User: The target is the SmpA/OmlA domain-containing lipoprotein from Xanthomonadaceae: MHRCIGATANAYAAPTAAQLAREMADAVAPSLPMRINQNLTMQTVVAGGNTITYTANFSYTREQMNQVLAQSGKSDAEARAMMRNAAKGGVCAQGPEGRAFVALGGRVRYLYRFVDGSLYETIEVASCD

The starting design is this 68-residue minibinder: MDDTIIAIVILVAAVILPSRLFRITARRVMRRHNGEDSEEDDEELERFYEGYEEDFEEQKRKFLEGED

The two are predicted to dock like this:
Amino acid sequence: MHRCIGATANAYAAPTAAQLAREMADAVAPSLPMRINQNLTMQTVVAGGNTITYTANFSYTREQMNQVLAQSGKSDAEARAMMRNAAKGGVCAQGPEGRAFVALGGRVRYLYRFVDGSLYETIEVASCD
Amino acid sequence: MDDTIIAIVILVAAVILPSRLFRITARRVMRRHNGEDSEEDDEELERFYEGYEEDFEEQKRKFLEGED
């Protein structure tokens, strides 16, 4: 019964979401910023409370993004919804680790910016239900 | 034809790659708390840091084929 053991709420008994978020951020932060493909650079990772936040920059301007969406035939709202669904899948459906983190109260946040730093979208995965 | 599909896959792949980084690090951190070390996780993380455009093209292909 992990709840009975966890009554102490001590990190040595079981990790908290905040401890996991910090450790995951610490594992990645020394390597950032990092270009992870032609279109995307991972800029920062920050642990704040139970939340790990990844900030990524597209190599495009907002105008270039608008042209990409026009060519796709998808509205901006549809594109953002597709990104949100993919983020939830990435956290919740790619193994037990993401679900465990979220079940402990963890939150995974993705901030996407354009090349000039202006915000495109913020995505948060806080539930795997 | 391909340009339209490429546009959609670029946006979805932009989520998949950071999510892969999250999964690799989450697994490594959680295994460490369980007393398990894995060279596979360390090697996977190192490959991710080396990031290549060829990985993006492969993710695009998998998305187009409907793979999970």
């Amino acid at each position: 019964m992990h709840r009975c053991i966890g009554a102490t709420a001590n990190a040595y008994a079981a990790p908290t979401a905040a401890q996991l978020a910090r450790e995951m951020a610490d594992a990645v932060a020394p390597s950032l910023p990092m270009r992870i493909n032609q279109n995307l650079t991972m800029q920062t990772v920050v642990a704040g409370g139970n939340t790990i936040t990844y900030t990524a920059n597209f190599s495009y301007t907002r105008e270039q993004m608008n042209q990409v969406l026009a060519q796709s035939g998808k509205s901006d709202a549809e594109a953002r919804a597709m990104m949100r669904n993919a983020a939830k899948g990435g956290v919740c459906a790619q193994g037990p680790e993401g679900r465990a983190f979220v079940a402990l109260g963890g939150r995974v946040r993705y901030l996407y910016r354009f090349v000039d730093g202006s915000l495109y979208e913020t995505i948060e995965v806080a539930s795997c239900d | 034809m391909d340009d339209t599909i490429i546009a959609i896959v670029i946006l979805v792949a932009a989520v998949i790659l950071p999510s892969r980084l999250f999964r690799i690090t989450a697994r490594r951190v959680m295994r460490r708390h369980n007393g398990e070390d894995s060279e596979e996780d360390d090697e996977e993380l190192e490959r991710f840091y080396e990031g290549y455009e060829e990985d993006f093209e492969e993710q695009k292909r998998k998305f187009l084929e409907g793979e999970d």

Where does it sit?

Reply: The binder's long first helix follows a largely hydrophobic surface built from target helices and strands. Binder L11 and V15 lie by target M83, binder F22 sits among target M24, Y54, V91 and F101, and binder V29 and M30 reach target L20. The other two binder helices add contacts around target M34 and N37.

Every structure and outcome here is computed, and none rests on a binding measurement. Each variant is made from, and compared with, the best design so far, called the template.

User: What does Y52->P do in the binder's third helix?

Reply: It is predicted to strengthen binding, so this variant becomes the template. Y52 only grazes target I36, whereas proline rests against it. The compact ring may let this part of the binder settle closer to the target strand.

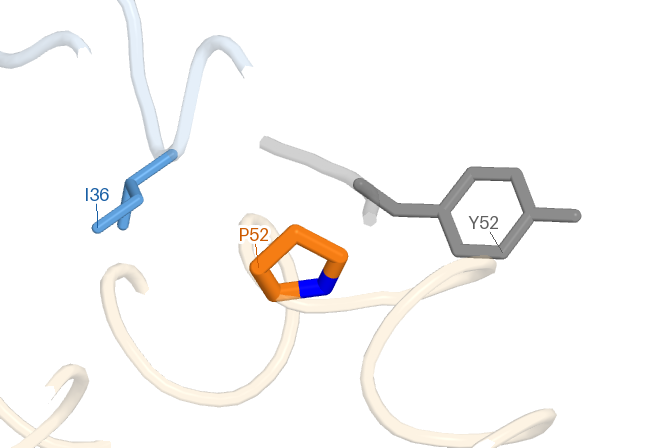
Y52->P beside target I36, with the old binder laid onto the new pose, the old side chain gray, the new one orange and target residues blue. Throughout, dashed lines are the polar contacts of just the one model drawn; the text counts only contacts that most of the models share.

User: And A14->S, in the first helix?

Reply: The two designs are about level by the score, and the template stays. Like alanine, serine contacts target L40 and F58 and makes a backbone hydrogen bond to target Y112. The hydroxyl seems to fit without adding anything useful.

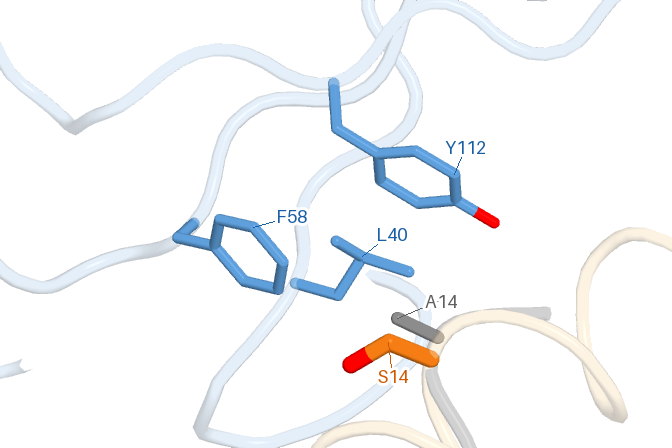
A14->S with target L40, F58 and Y112.

User: What about L11->V, R23->L and R27->L together?

Reply: This variant is far inferior by the score and is dropped. In the template, L11 meets target F58, M65 and M83, while R23 and R27 lie against target Q94 and E97, respectively. The variant cannot be placed reliably on the target. It shortens a hydrophobic side chain and removes two positive charges at once, so this result alone cannot assign the blame.

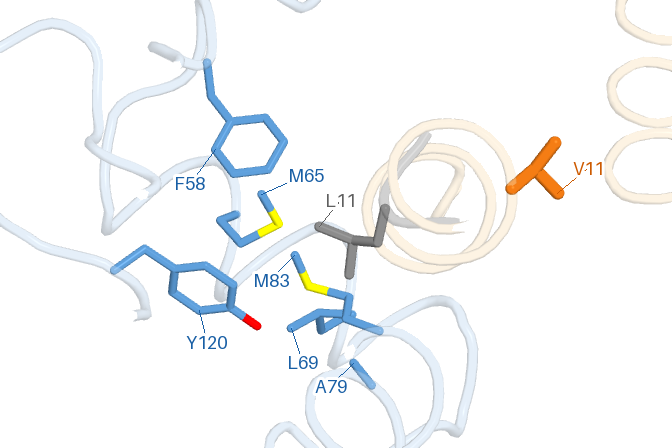
L11->V, laid onto the template's pose, with target F58, M65, L69, A79, M83 and Y120.

User: What does R27->L do alone?

Reply: It is predicted to destabilize the complex greatly, even without the other two mutations. R27 lies against target E97, and with leucine there is no dependable binding pose. A long, positive side chain probably suits that acidic neighbor much better than a branched hydrocarbon does. The template keeps arginine.

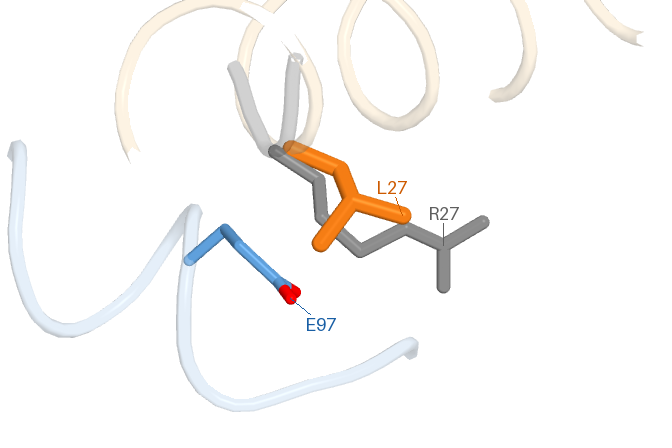
R27->L next to target E97.

User: How does V12->F fare in the first helix?

Reply: Predicted binding is essentially unchanged, so valine stays. V12 touches target M82, but the larger ring finds no consistent partner. Binder D3 gains a contact with target Q71, while binder A7, I8 and L11 lose theirs with target V68, K74 and F58. The extra bulk appears to shift the nearby interface without improving it.

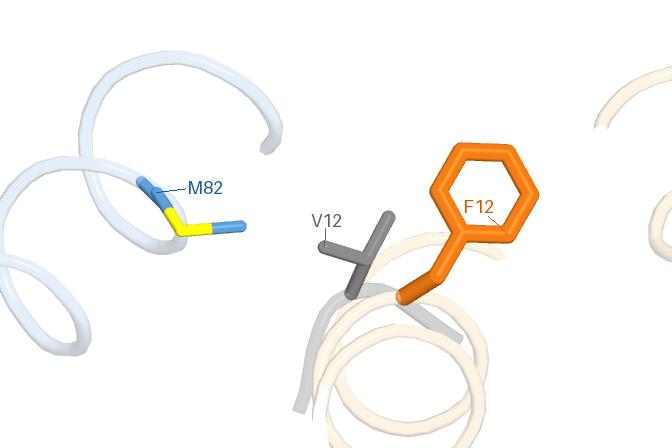
V12->F near target M82.

User: And L21->V, midway along that helix?

Reply: That mutation is predicted to weaken binding and is not kept. Valine retains leucine's contact with target V28 and adds target M42, but binder I8, L11 and P52 lose target K74, F58 and I36. A shorter side chain that branches near the backbone may change how the helix seats, at a cost farther away.

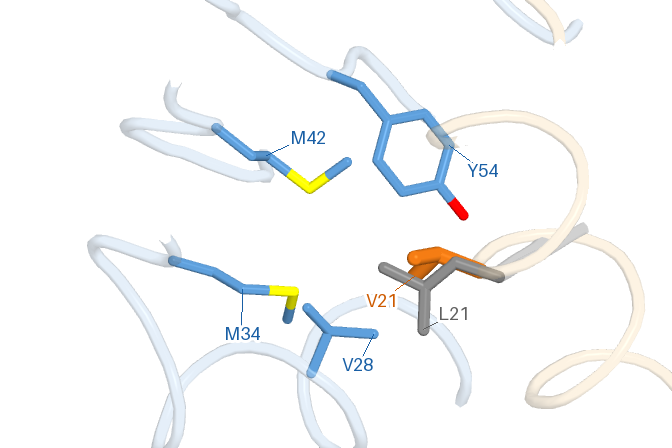
L21->V among target V28, M34, M42 and Y54.

User: What happens with R28->Y?

Reply: The variant is inferior by the score, leaving the template as it is. Both side chains, late in the first helix, merely brush target A27. Near the helix's start, binder D3 gains target Q71 and binder T4 hydrogen-bonds to the backbone of target S72, while contacts with target V68, K74 and F58 disappear. V12->F loses the same ones without penalty, so the contacts do not explain the decline.

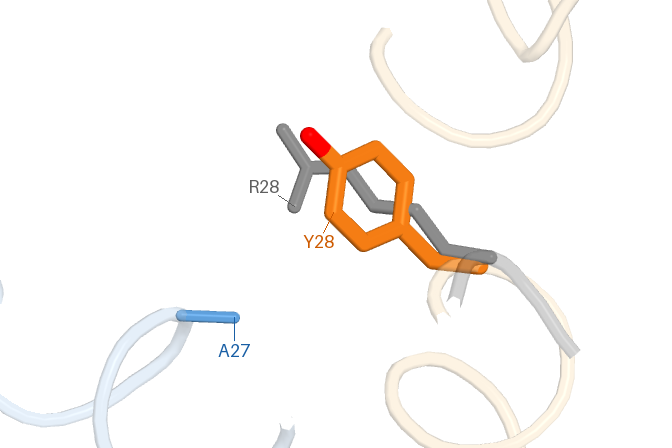
R28->Y beside target A27.

User: Suppose I8->M, R28->A and Y49->M are combined?

Reply: The modelled complex is about as stable as before, and none is carried forward. M8 keeps isoleucine's contacts with target K74 and M82, and A28 gives up a marginal touch on target A27. In the second helix, M49 retains target S31 and M34 and adds V28. Binder D3 also reaches target Q71. Flexible methionines seem to be adequate substitutes in this combination.

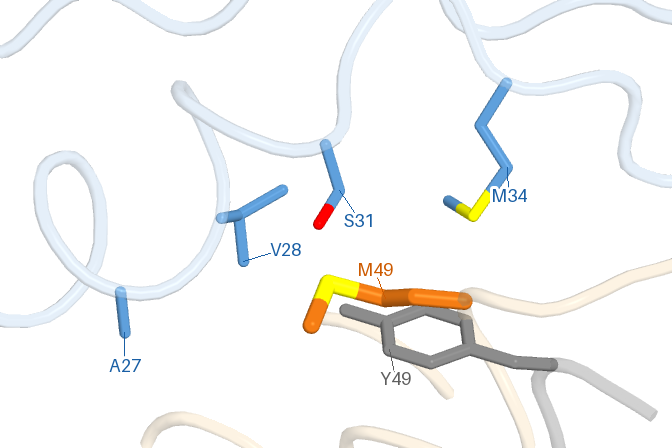
Y49->M with target A27, V28, S31 and M34.

User: What is the effect of L21->R?

Reply: It is predicted to weaken binding severely, so leucine remains. L21 lies against target V28, whereas the arginine variant has no trustworthy placement. Its charge would probably be hard to accommodate beside target V28, M34 and M42. Together with the valine result, this suggests that both shape and hydrophobicity matter here.

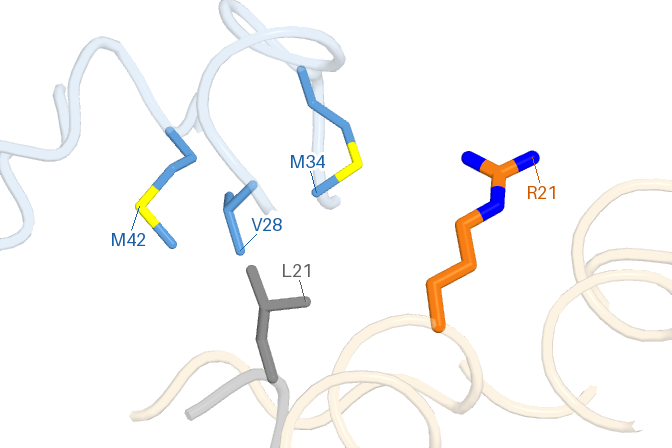
L21->R, laid onto the template's pose, with target V28, M34 and M42.

User: And T4->G, near the binder's amino terminus?

Reply: By the score it makes little difference, and the template is unchanged. Threonine rests against target S72, which glycine only skims. That side-chain contact apparently contributes little.

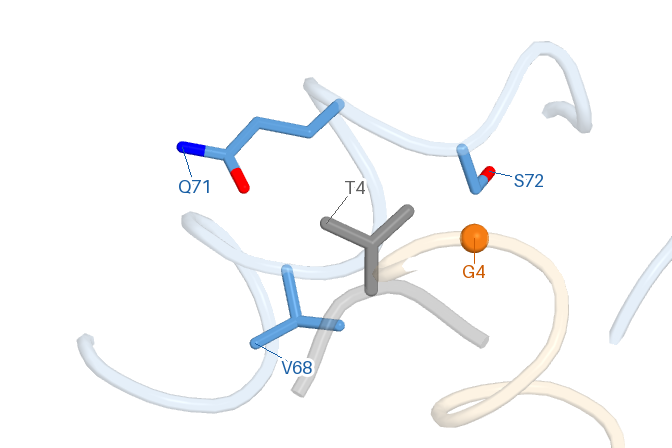
T4->G near target V68, Q71 and S72.

User: How about F22->E?

Reply: This is predicted to destabilize the complex drastically and is discarded. The F22 ring fills a pocket lined by target M24, Y54, V91, G98, F101 and V108. With glutamate, the binder's position becomes uncertain. The likely reason is that it removes a broad nonpolar surface and puts a carboxylate where little can replace its interactions with water.

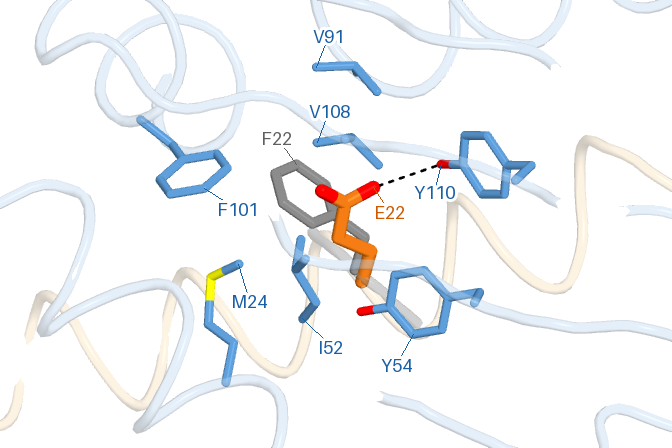
F22->E among target M24, I52, Y54, V91, F101, V108 and Y110.

User: What do L21->Q, R23->E and R28->I do as a set?

Reply: They make a variant that is far inferior by the score, and all are left behind. In the template, L21 contacts target V28, R23 contacts target Q94, and R28 grazes target A27. No reliable arrangement emerges for the variant. Glutamine may be too polar for its surroundings, and glutamate may repel nearby target E97, but the effects cannot be separated.

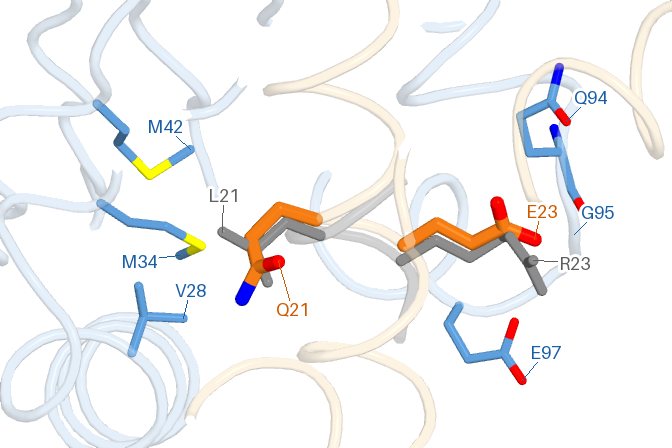
L21->Q and R23->E with target V28, M34, M42, Q94, G95 and E97.

User: What about V15->L, in the first helix?

Reply: Leucine is predicted to weaken binding, so valine is retained. V15 fits against target M83, A86, A87 and Y112, and leucine keeps only M83 and A86. Binder A14 loses target F58 and its backbone hydrogen bond to target Y112, and binder L11 loses target M83, although binder F48 gains target I36. The longer side chain plausibly props the helix away from a tight spot.

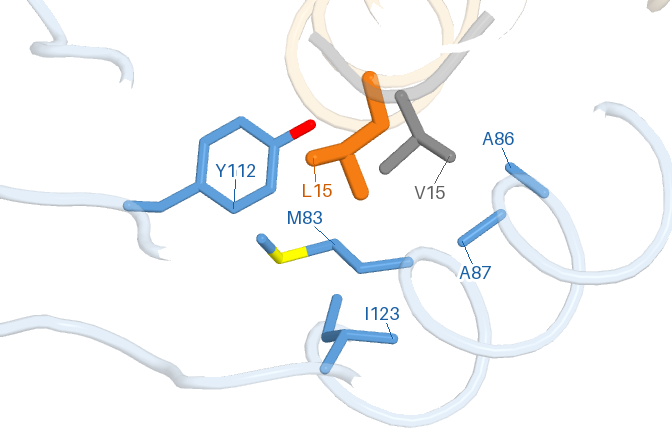
V15->L with target M83, A86, A87, Y112 and I123.

User: And R27->A?

Reply: It is inferior by the score and is not adopted. Alanine still touches target E97, and binder F56 gains target N37. As with leucine, the positive charge is gone, which suggests that arginine offers an attraction beyond simple contact.

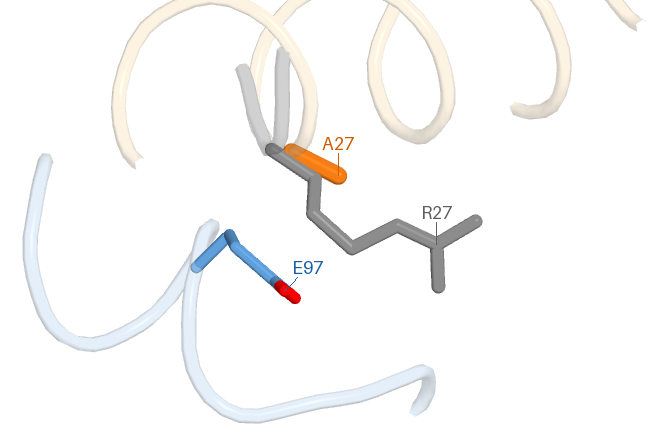
R27->A next to target E97.

User: What does I10->E do in the first helix?

Reply: It is predicted to strengthen binding greatly, and this variant is the new template. I10 contacts target N39, F58 and Y60, while glutamate only just reaches N39. Elsewhere, binder L17 gains target M42 and binder F56 gains target N37. A polar side chain may suit this edge by the target's loops and let the binder seat better, though the local contacts do not account for so large a gain.

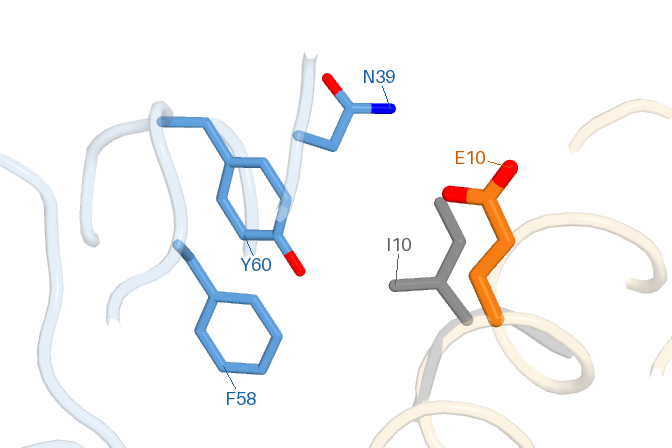
I10->E with target N39, F58 and Y60.

User: How do D3->P, T4->G and I5->T fare together?

Reply: They are predicted to stabilize the complex, and all three enter the template. D3 and I5 have no consistent partners, whereas P3 lightly touches target V68 and S72, and T5 brushes target K74. G4 replaces threonine's contact with a backbone hydrogen bond to target S72. Binder I8 also gains target L69, and binder F63 gains target M82. The start of the helix may be reshaped. T4->G alone is neutral on the earlier template, and no single mutation can take the credit.

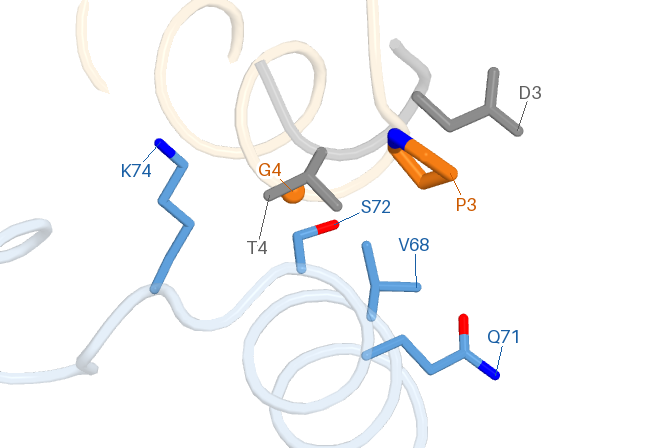
T4->G and D3->P near target V68, Q71, S72 and K74.

User: And I8->L, V15->P and M30->L?

Reply: The combination is predicted to weaken binding sharply, so the template stands. L8 keeps target K74 and adds S72 but loses L69, A79 and M82. L30 keeps target L20 and E97 but loses A100 and F101. Binder P15 retains valine's partners and adds target Y110, yet proline in mid-helix lacks a backbone hydrogen-bond donor and may cause a bend.

Binder E10 gains a hydrogen bond to target N37 and contact with N39, and binder V12 reaches target A79. Meanwhile, binder G4 loses its hydrogen bond to target S72, and binder A14 and F56 lose target L40 and N37. Any of the three mutations could contribute.

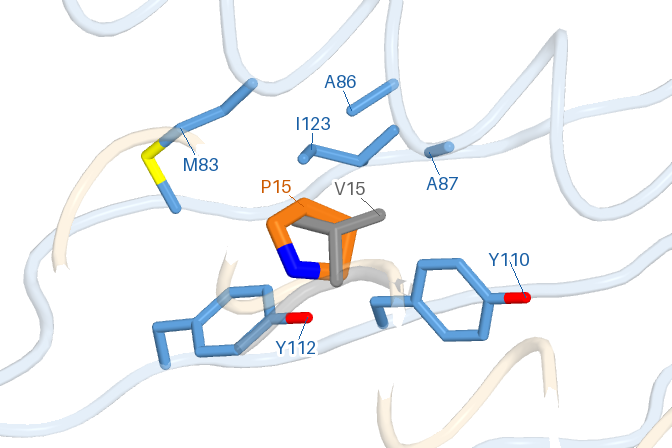
V15->P among target M83, A86, A87, Y110, Y112 and I123.

User: Which design is best overall?

Reply: The one carrying D3->P, T4->G, I5->T, I10->E and Y52->P. It is far superior to the start by the score, and its interface is predicted with confidence.

Its sequence is: MDPGTIAIVELVAAVILPSRLFRITARRVMRRHNGEDSEEDDEELERFYEGPEEDFEEQKRKFLEGED

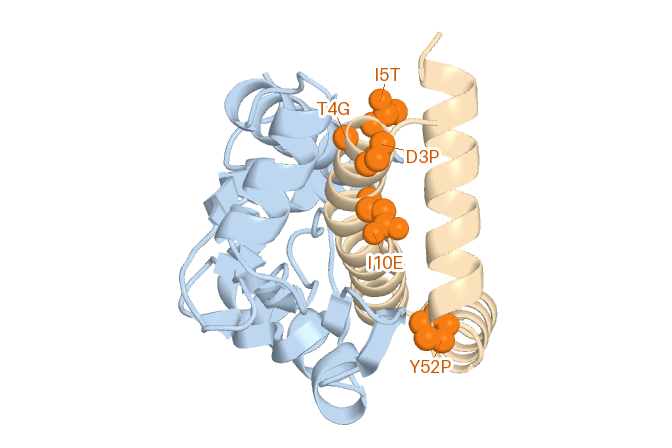
The whole final complex, with the target pale blue, the binder pale orange and side chains that differ from the start as orange spheres.

User: What does this target want from a binder?

Reply: The predictions favor a long helix with a closely fitted hydrophobic face. That means an aromatic F22 in the pocket around target Y54 and F101, a compact V15 by target A87 and Y112, and leucine at binder position 21. Binder I8, L11, P18, V29 and M30 extend that face, while binder S19 and H33 hydrogen-bond to target Y110 and E23, though none of these is varied alone.

At the edges, they favor a positive R27 beside target E97 and glutamate at binder position 10, which hydrogen-bonds to target N39 in the final model. They also favor proline at binder position 52, and P3, G4 and T5 as a group near target S72.

They argue against charge at binder positions 21 and 22, valine at 21, leucine at 15, tyrosine at 28 and nonpolar replacements for R27. Extra bulk at binder position 12 or a hydroxyl at 14 brings no predicted gain.